The target is a bacterial DUF5618 domain-containing protein.

Target sequence: MKELVRYLDNAKELLRKSPIEGNHYTDEKYVKSACGVAYLGVLKAIEEHLLKKGLTKKELPKKVEEYRNALQKYVSVHNGKLLKEFDDLYDELHIAGYYRGLLHRVDIVKGALKSAEEFIEELK

Starting minibinder sequence: MTRQEYLKDKLREAIATADPADRGALFSMLESLLKVRADDSEDNDTFEFIWDMAKDYIPELRQ

Computed backbone of the complex, before any changes:
């Protein structure tokens, strides 16, 4: 719980380090890192929920597909919405934000972090 | 020394000297890394992701 909040707070602190010109962040390093840290928070939230469900550390996912499968199997039996939210976060934070460096607009980046925060709250 | 132990050591070293924002990012990386099993670090997506992020903070990892 408290560790998950710290991930999002750390991501927001990174964003504060980037200058803003108009409606765009200008320092790619901090935006990419913020997206990466937020994504780690998403993964951590999934792992903590799986441990509550009785999985051991050895059973925790190691590959992205295993996180997806675990959400489907143990968390979202009747709610495909959570699985879709994970896929959207993976695409936006992990791929677009971190690896591709495609997120520049302040509203888009802040929206992505908000989505991660809501996902984490849903898994509490 | 395993890759996981090496990365863990480098993250701890970097945390000791980082400014507050960088320290937060490095700490999040380290905390996530501690969940990765040492014997699975080569085949773990989270480990590879942490390593890649750490390159921006720890020049020695860019090799």
């Amino acid at each position: 719980m408290k560790e998950l909040v710290r991930y999002l707070d750390n991501a927001k602190e990174l964003l504060r380090k980037s200058p803003i010109e108009g409606n765009h962040y200008t320092d790619e390093k901090y935006v990419k890192s913020a997206c990466g840290v937020a994504y780690l928070g998403v993964l951590k939230a999934i792992e903590e929920h799986l441990l509550k469900k009785g999985l051991t550390k050895k059973e925790l996912p190691k590959k992205v597909e295993e996180y997806r499968n675990a959400l489907q199997k143990y968390v979202s039996v009747h709610n495909g919405k959570l699985l879709k939210e994970f896929d959207d976060l993976y695409d936006e934070l992990h791929i677009a934000g971190y690896y591709r460096g495609l997120l520049h607009r302040v509203d888009i980046v802040k929206g992505a972090l908000k989505s991660a925060e809501e996902f984490i709250e849903e898994l509490k | 020394m395993t890759r996981q132990e090496y990365l863990k050591d480098k993250l701890r070293e970097a945390i000791a000297t980082a400014d507050p924002a960088d320290r937060g990012a490095l700490f999040s990386m380290l905390e996530s890394l501690l969940k990765v099993r040492a014997d699975d670090s080569e085949d773990n997506d989270t480990f590879e992701f942490i390593w890649d992020m750490a390159k921006d903070y720890i020049p020695e990892l860019r090799q």

All structures here are predicted, and binding outcomes are computed from their interfaces rather than measured.

The binder replacements D19M and D43S are together predicted to leave the stability of the complex essentially unchanged. Loop position 19 makes no lasting target contact with either side chain. S43 gives up a salt bridge to target K63, which therefore appears dispensable. The starting design remains the parent, the best design so far and the basis for the next mutant.

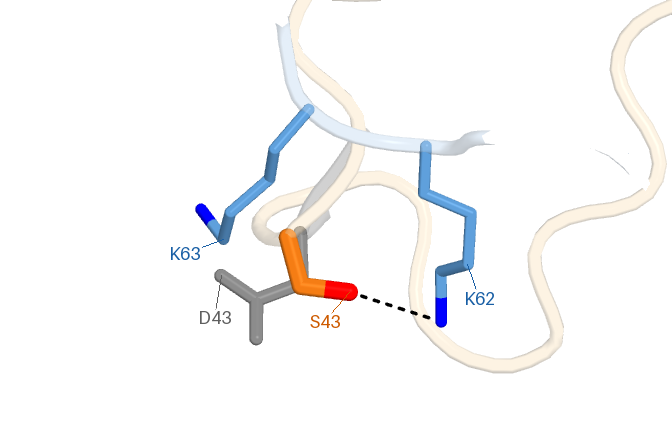
Binder D43S beside target K62 and K63, with the old side chain gray, the new one orange and target residues blue. Here and below, any dashes link polar atoms that lie close in one sampled model; only those that persist from model to model count as bonds in the text.

F49H, in binder helix 3, is predicted to destabilize the complex greatly. The phenylalanine lies against target G36, Y39, L40, H94, Y98 and Y99. Histidine adds a hydrogen bond to the G36 backbone but loses Y39 and Y99. In this parent, a smaller, more polar ring seems a poor exchange for broad aromatic packing.

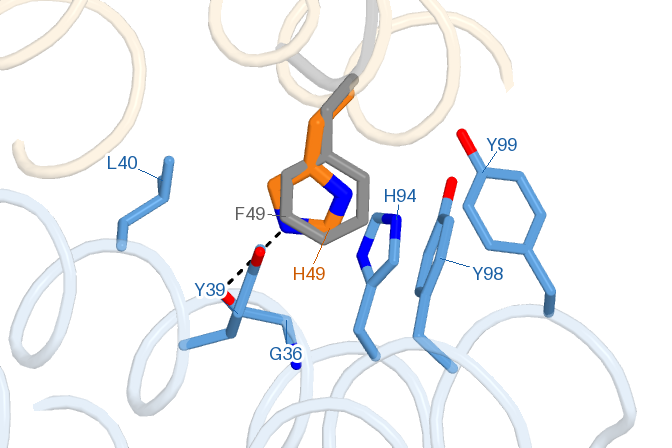
Binder F49H among target G36, Y39, L40, H94, Y98 and Y99.

Y57F, farther along helix 3, is predicted to stabilize the complex, and this mutant becomes the parent. The tyrosine touches target K29 and hydrogen-bonds to S33. Phenylalanine gives up that bond, rests against both residues and also reaches target L14, while binder D22 gains a salt bridge to target K17. Nonpolar contact here is apparently worth more than the hydroxyl.

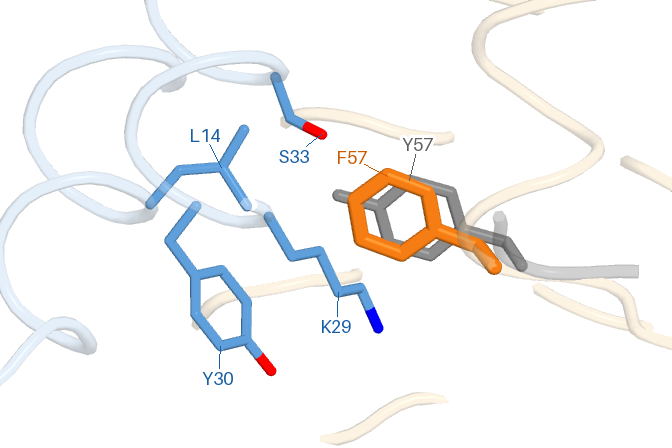
Binder Y57F with target L14, K29, Y30 and S33.

Combining L34E with D40G has little effect on predicted stability, and the parent stays. In helix 2, binder L34 only grazes target K57, and glutamate finds no lasting partner. Glycine at loop position 40 removes packing and a salt bridge with target K62, suggesting that this ion pair, too, contributes little.

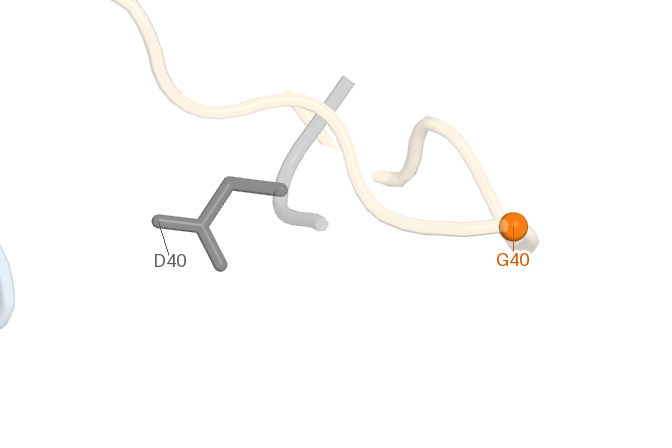
Binder D40G, with the old binder overlaid on the new pose and no target residue near enough to draw.

The mutant carrying R37M and F49H is predicted to be about as stable in complex as the parent, which is retained. M37 loses the arginine's contact with target K58, and H49 again trades target Y39 and Y99 for a bond to G36. Binder D39 takes over from D40 in pairing with target K62. The contacts do not explain why histidine is tolerated now; both the parent and the accompanying replacement differ from before.

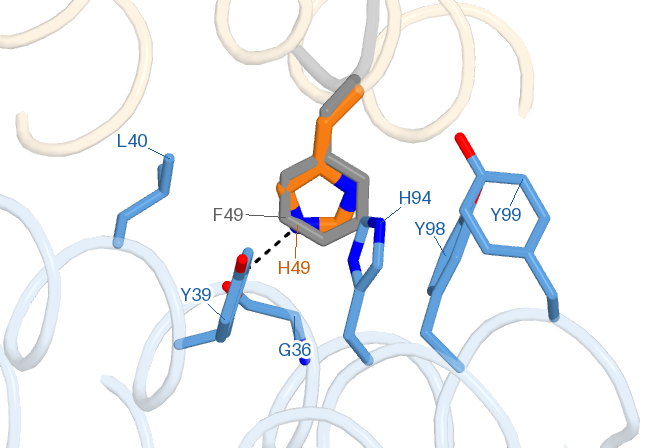
Binder F49H surrounded by target G36, Y39, L40, H94, Y98 and Y99.

A large destabilization is predicted for D52W with F57D. W52 still lies against target Y98 and Y99 but lacks the aspartate's hydrogen bond to Y99. D57 forms a salt bridge with target K29 in place of the ring's packing against L14, K29 and S33, and binder D45 loses its bonds to target K62 and K63. The new ion pair probably cannot repay these losses, although either replacement could be responsible.

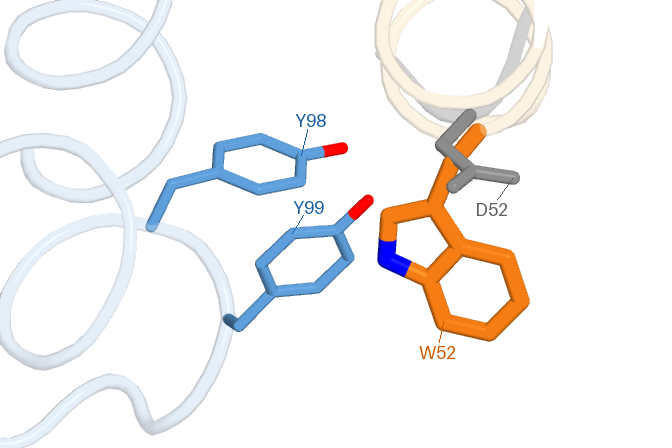
Binder D52W beside target Y98 and Y99.

S28A alone is predicted to destabilize the complex severely. This helix 2 serine sits against target Y7, shares a backbone hydrogen bond with it and also bonds to target N10. Alanine touches target Y7 and V37 but makes neither bond. Since only a hydroxyl is removed, that group likely helps hold the helix in register.

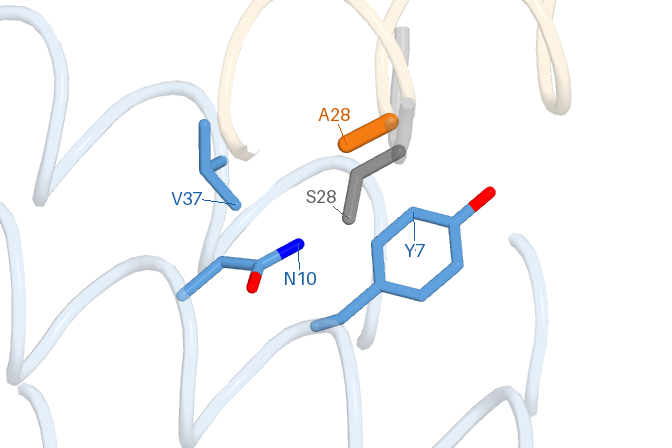
Binder S28A with target Y7, N10 and V37.

Together, A25L and K35D in helix 2 are predicted to destabilize the complex markedly. L25 keeps the contact with target L14 and adds V37. D35 turns a like-charge approach to target K44 into salt bridges with K44 and K57, but lies near the target's acidic E47. Elsewhere, binder D52 loses hold of target Y99. Crowding by leucine or repulsion at aspartate may outweigh the added contacts.

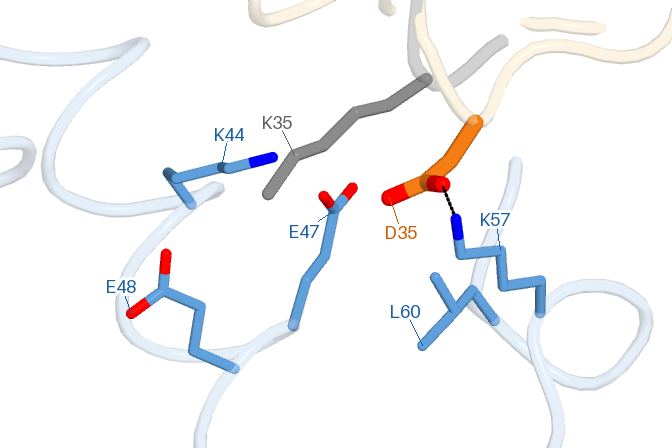
Binder K35D among target K44, E47, E48, K57 and L60.

A21D with N44D is predicted to be roughly neutral and is not carried forward. Binder position 21 still leans on target K17, and loop position 44 on target K62. Neither aspartate forms a salt bridge with its neighboring lysine, so proximity of opposite charges is no guarantee of pairing.

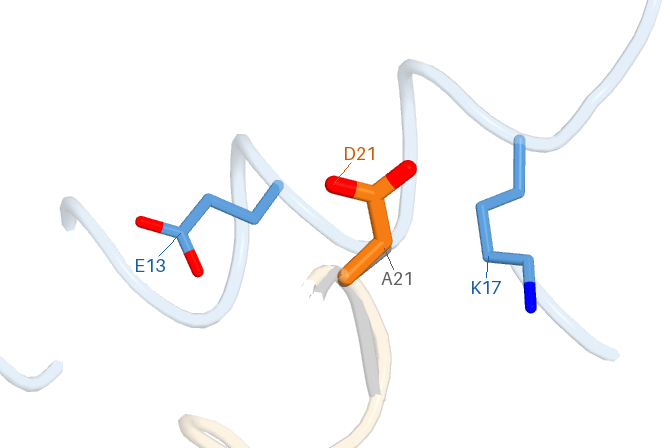
Binder A21D near target E13 and K17.

The double replacement F49Y and F57L is predicted to destabilize the complex. Y49 retains all the phenylalanine's partners and adds a hydrogen bond to the backbone of target G36. L57, however, loses target L14 and K29 and only brushes S33. The shorter reach of leucine is a plausible cause, though a cost of burying the tyrosine hydroxyl cannot be excluded.

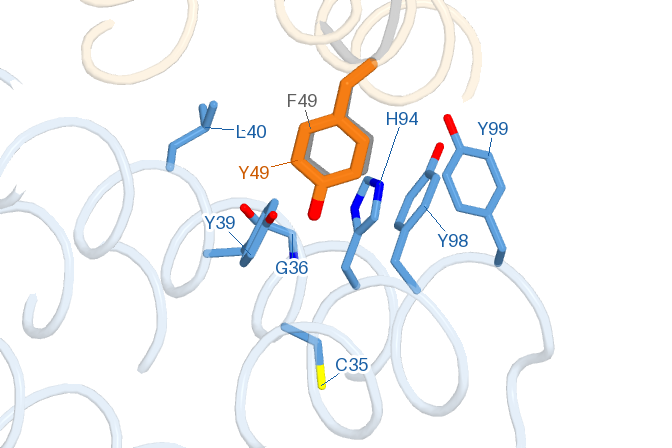
Binder F49Y with target C35, G36, Y39, L40, H94, Y98 and Y99.

D39M and D40G are jointly predicted to stabilize the complex, and both pass into the parent. At the end of helix 2, binder D39 has no lasting partner, whereas methionine lies against target L60 and K62. G40 surrenders the salt bridge to K62, and binder S41 comes into contact with that lysine. A flexible nonpolar chain should suit leucine and the hydrocarbon stem of lysine, and glycine may help the loop adjust, but the two effects are not separated.

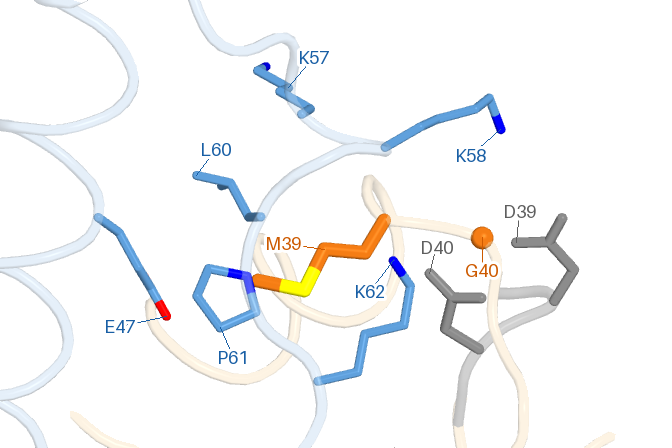
Binder D39M and D40G near target E47, K57, K58, L60, P61 and K62, with the old binder overlaid on the new pose.

Introducing A38E and M39Y is predicted to destabilize the complex. Binder position 38 stays at the fringe, just reaching target K57. The new tyrosine also lies against K57, abandoning target L60 and K62, and binder S41 loses K62 as well. A rigid ring may be unable to follow the surface that methionine covers.

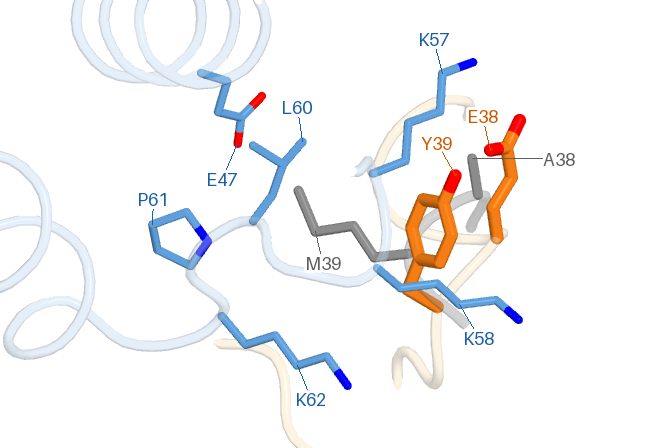
Binder M39Y and A38E with target E47, K57, K58, L60, P61 and K62.

For G24S with M39L, the prediction is a strong destabilization. S24 keeps the backbone hydrogen bond to target N10 and adds a bond to target E13, yet binder S28 and E31 lose hydrogen bonds to target Y7. L39 holds target L60 but exchanges K62 for K58. A side chain at position 24 may displace helix 2, or branched leucine may fit less well than methionine.

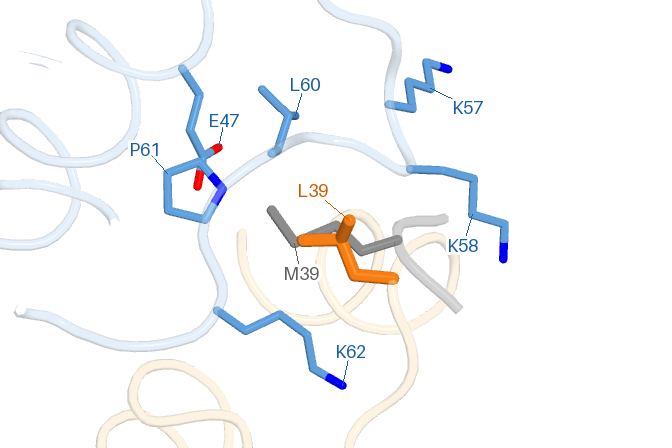
Binder M39L beside target E47, K57, K58, L60, P61 and K62.

Pairing A38E with D52F is predicted to destabilize the complex. E38 now makes a salt bridge with target K57. F52, like tryptophan before it, rests against target Y98 and Y99 without the hydrogen bond to Y99. This hints that position 52 needs a polar acceptor, although E38 has also appeared in another destabilized mutant.

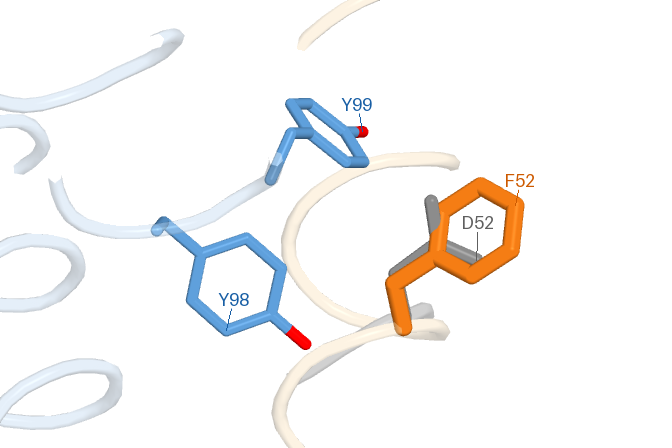
Binder D52F against target Y98 and Y99.

D22Q and F49M together are predicted to destabilize the complex greatly. Neutral Q22 loses the salt bridge to target K17. M49 keeps part of the ring's site but no longer reaches target L40 or Y99, and binder D52 loses its hydrogen bonds to target Y98 and Y99. Both the missing charge and the less complete packing may contribute.

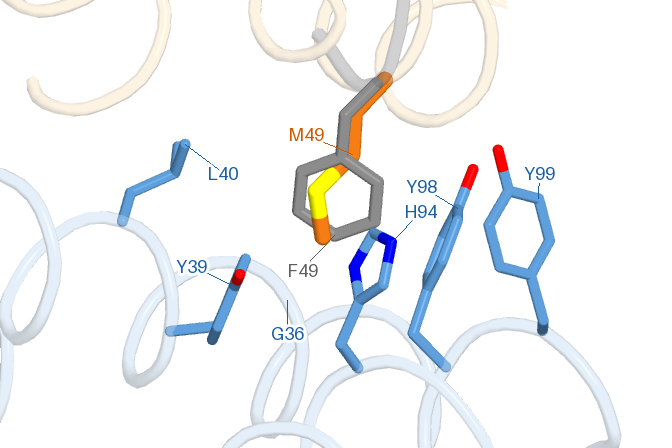
Binder F49M among target G36, Y39, L40, H94, Y98 and Y99.

The combination of K8E and K35S is predicted to stabilize the complex and gives a new parent. Position 8, in binder helix 1, has no persistent target contact before or after. Binder K35 pairs with target E47 but also lies close to the positive K44; serine gives up the salt bridge and hydrogen-bonds to K44. A small neutral group plausibly suits this patch of mixed charge, though an indirect effect of E8 remains possible.

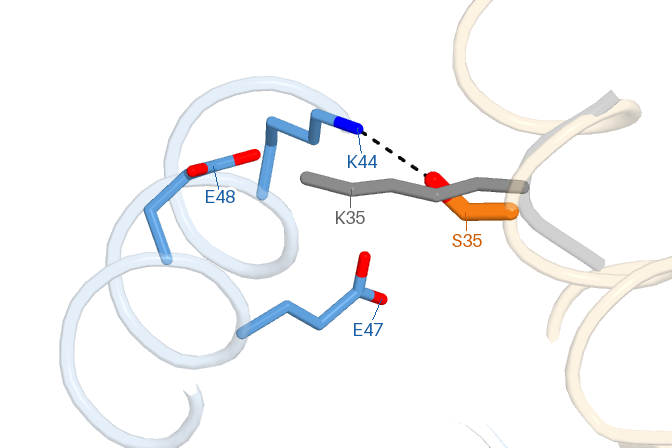
Binder K35S with target K44, E47 and E48.

A sharp destabilization is predicted when D22F accompanies N44L. F22 gains packing against target L14, K29 and Y30 but forfeits the salt bridge to K17, and binder F57 loses L14, as though the two rings compete. L44 touches target K62 as asparagine does, while binder M39 loses that lysine. The new nonpolar contacts seem to come at the expense of established ones.

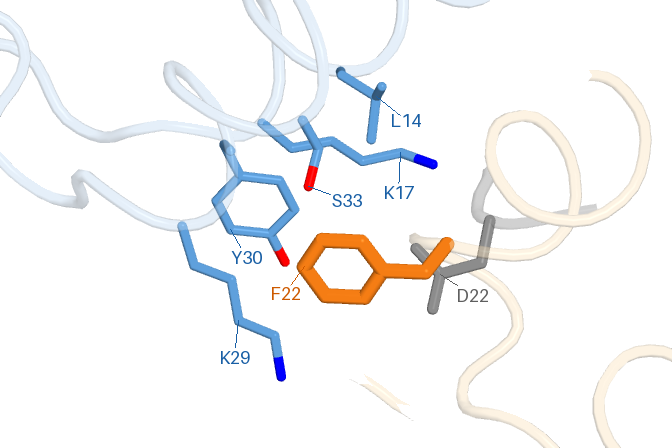
Binder D22F near target L14, K17, K29, Y30 and S33.

E31R is predicted neither to stabilize nor to destabilize the complex appreciably, so the parent is kept. Arginine preserves the contact with target Y7 and adds a salt bridge to target E3, while binder S28 loses its backbone hydrogen bond with Y7. The gain and loss may cancel, or both may be small.

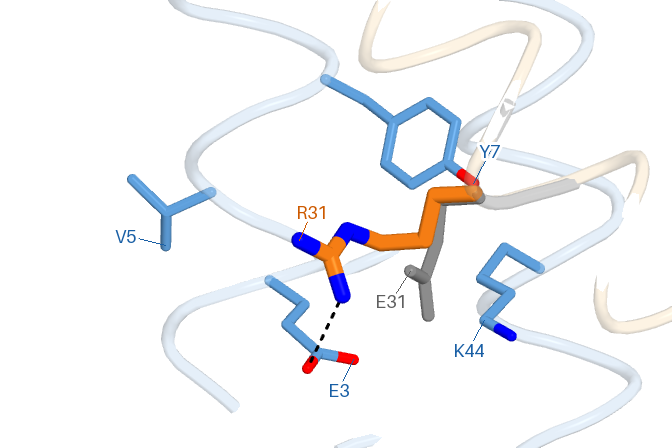
Binder E31R with target E3, V5, Y7 and K44.

E31W with M53Y is predicted to destabilize the complex severely. In the parent, E31 touches target Y7, and M53 of helix 3 fits against target G36, V37, L40 and Y98. The mutant cannot be placed reliably on the target, so its contacts are unknown. Either bulky ring might obstruct docking, with the enclosed site of M53 a reasonable suspect.

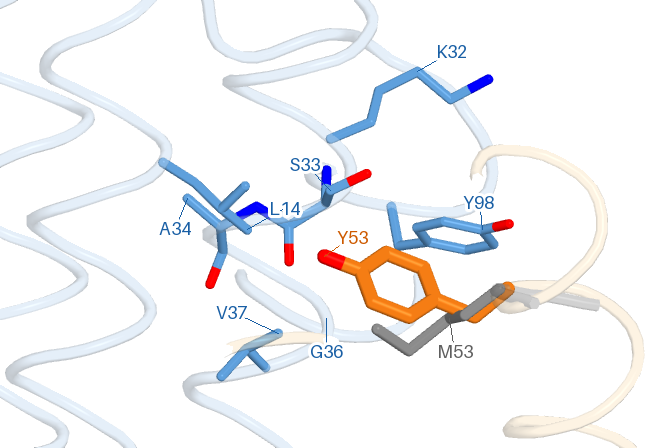
Binder M53Y, with the mutant overlaid on the parent's pose, among target L14, K32, S33, A34, G36, V37 and Y98.

The best design carries K8E, K35S, D39M, D40G and Y57F. It is predicted to form a far more stable complex than the starting binder, and its interface is modelled with confidence.

Final minibinder sequence: MTRQEYLEDKLREAIATADPADRGALFSMLESLLSVRAMGSEDNDTFEFIWDMAKDFIPELRQ

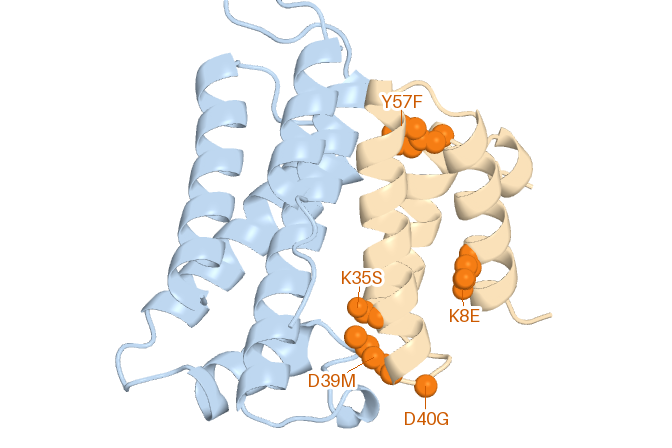
The whole final complex, with the target pale blue, the binder pale orange and side chains that differ from the start as orange spheres.

The predictions favor a binder whose helix 3 presents well-fitted nonpolar side chains. Phenylalanine at 49 spans target G36, L40 and the nearby aromatic residues, methionine at 53 lies alongside it, and phenylalanine at 57 reaches target L14. Along helix 2 they favor small residues, most clearly serine at 28 for its bonds to target Y7 and N10. Evidence from paired replacements also supports glycine at 24, alanine at 25, serine at 35 facing target K44, and methionine at 39, followed by glycine, against target L60 and K62. With the same caution, aspartates are preferred at binder positions 22 and 52, where they engage target K17 and Y99, respectively.

The predictions argue against removing the hydroxyl at binder position 28, giving up the phenyl rings at 49 and 57 (although histidine at 49 is tolerated in one mutant), and, less certainly, placing aromatic bulk at 22, 39, 52 or 53. Salt bridges at the rim, from binder positions 31, 40 and 43, come and go with little apparent effect, and appear to be a poor trade for close packing or a well-placed hydrogen bond.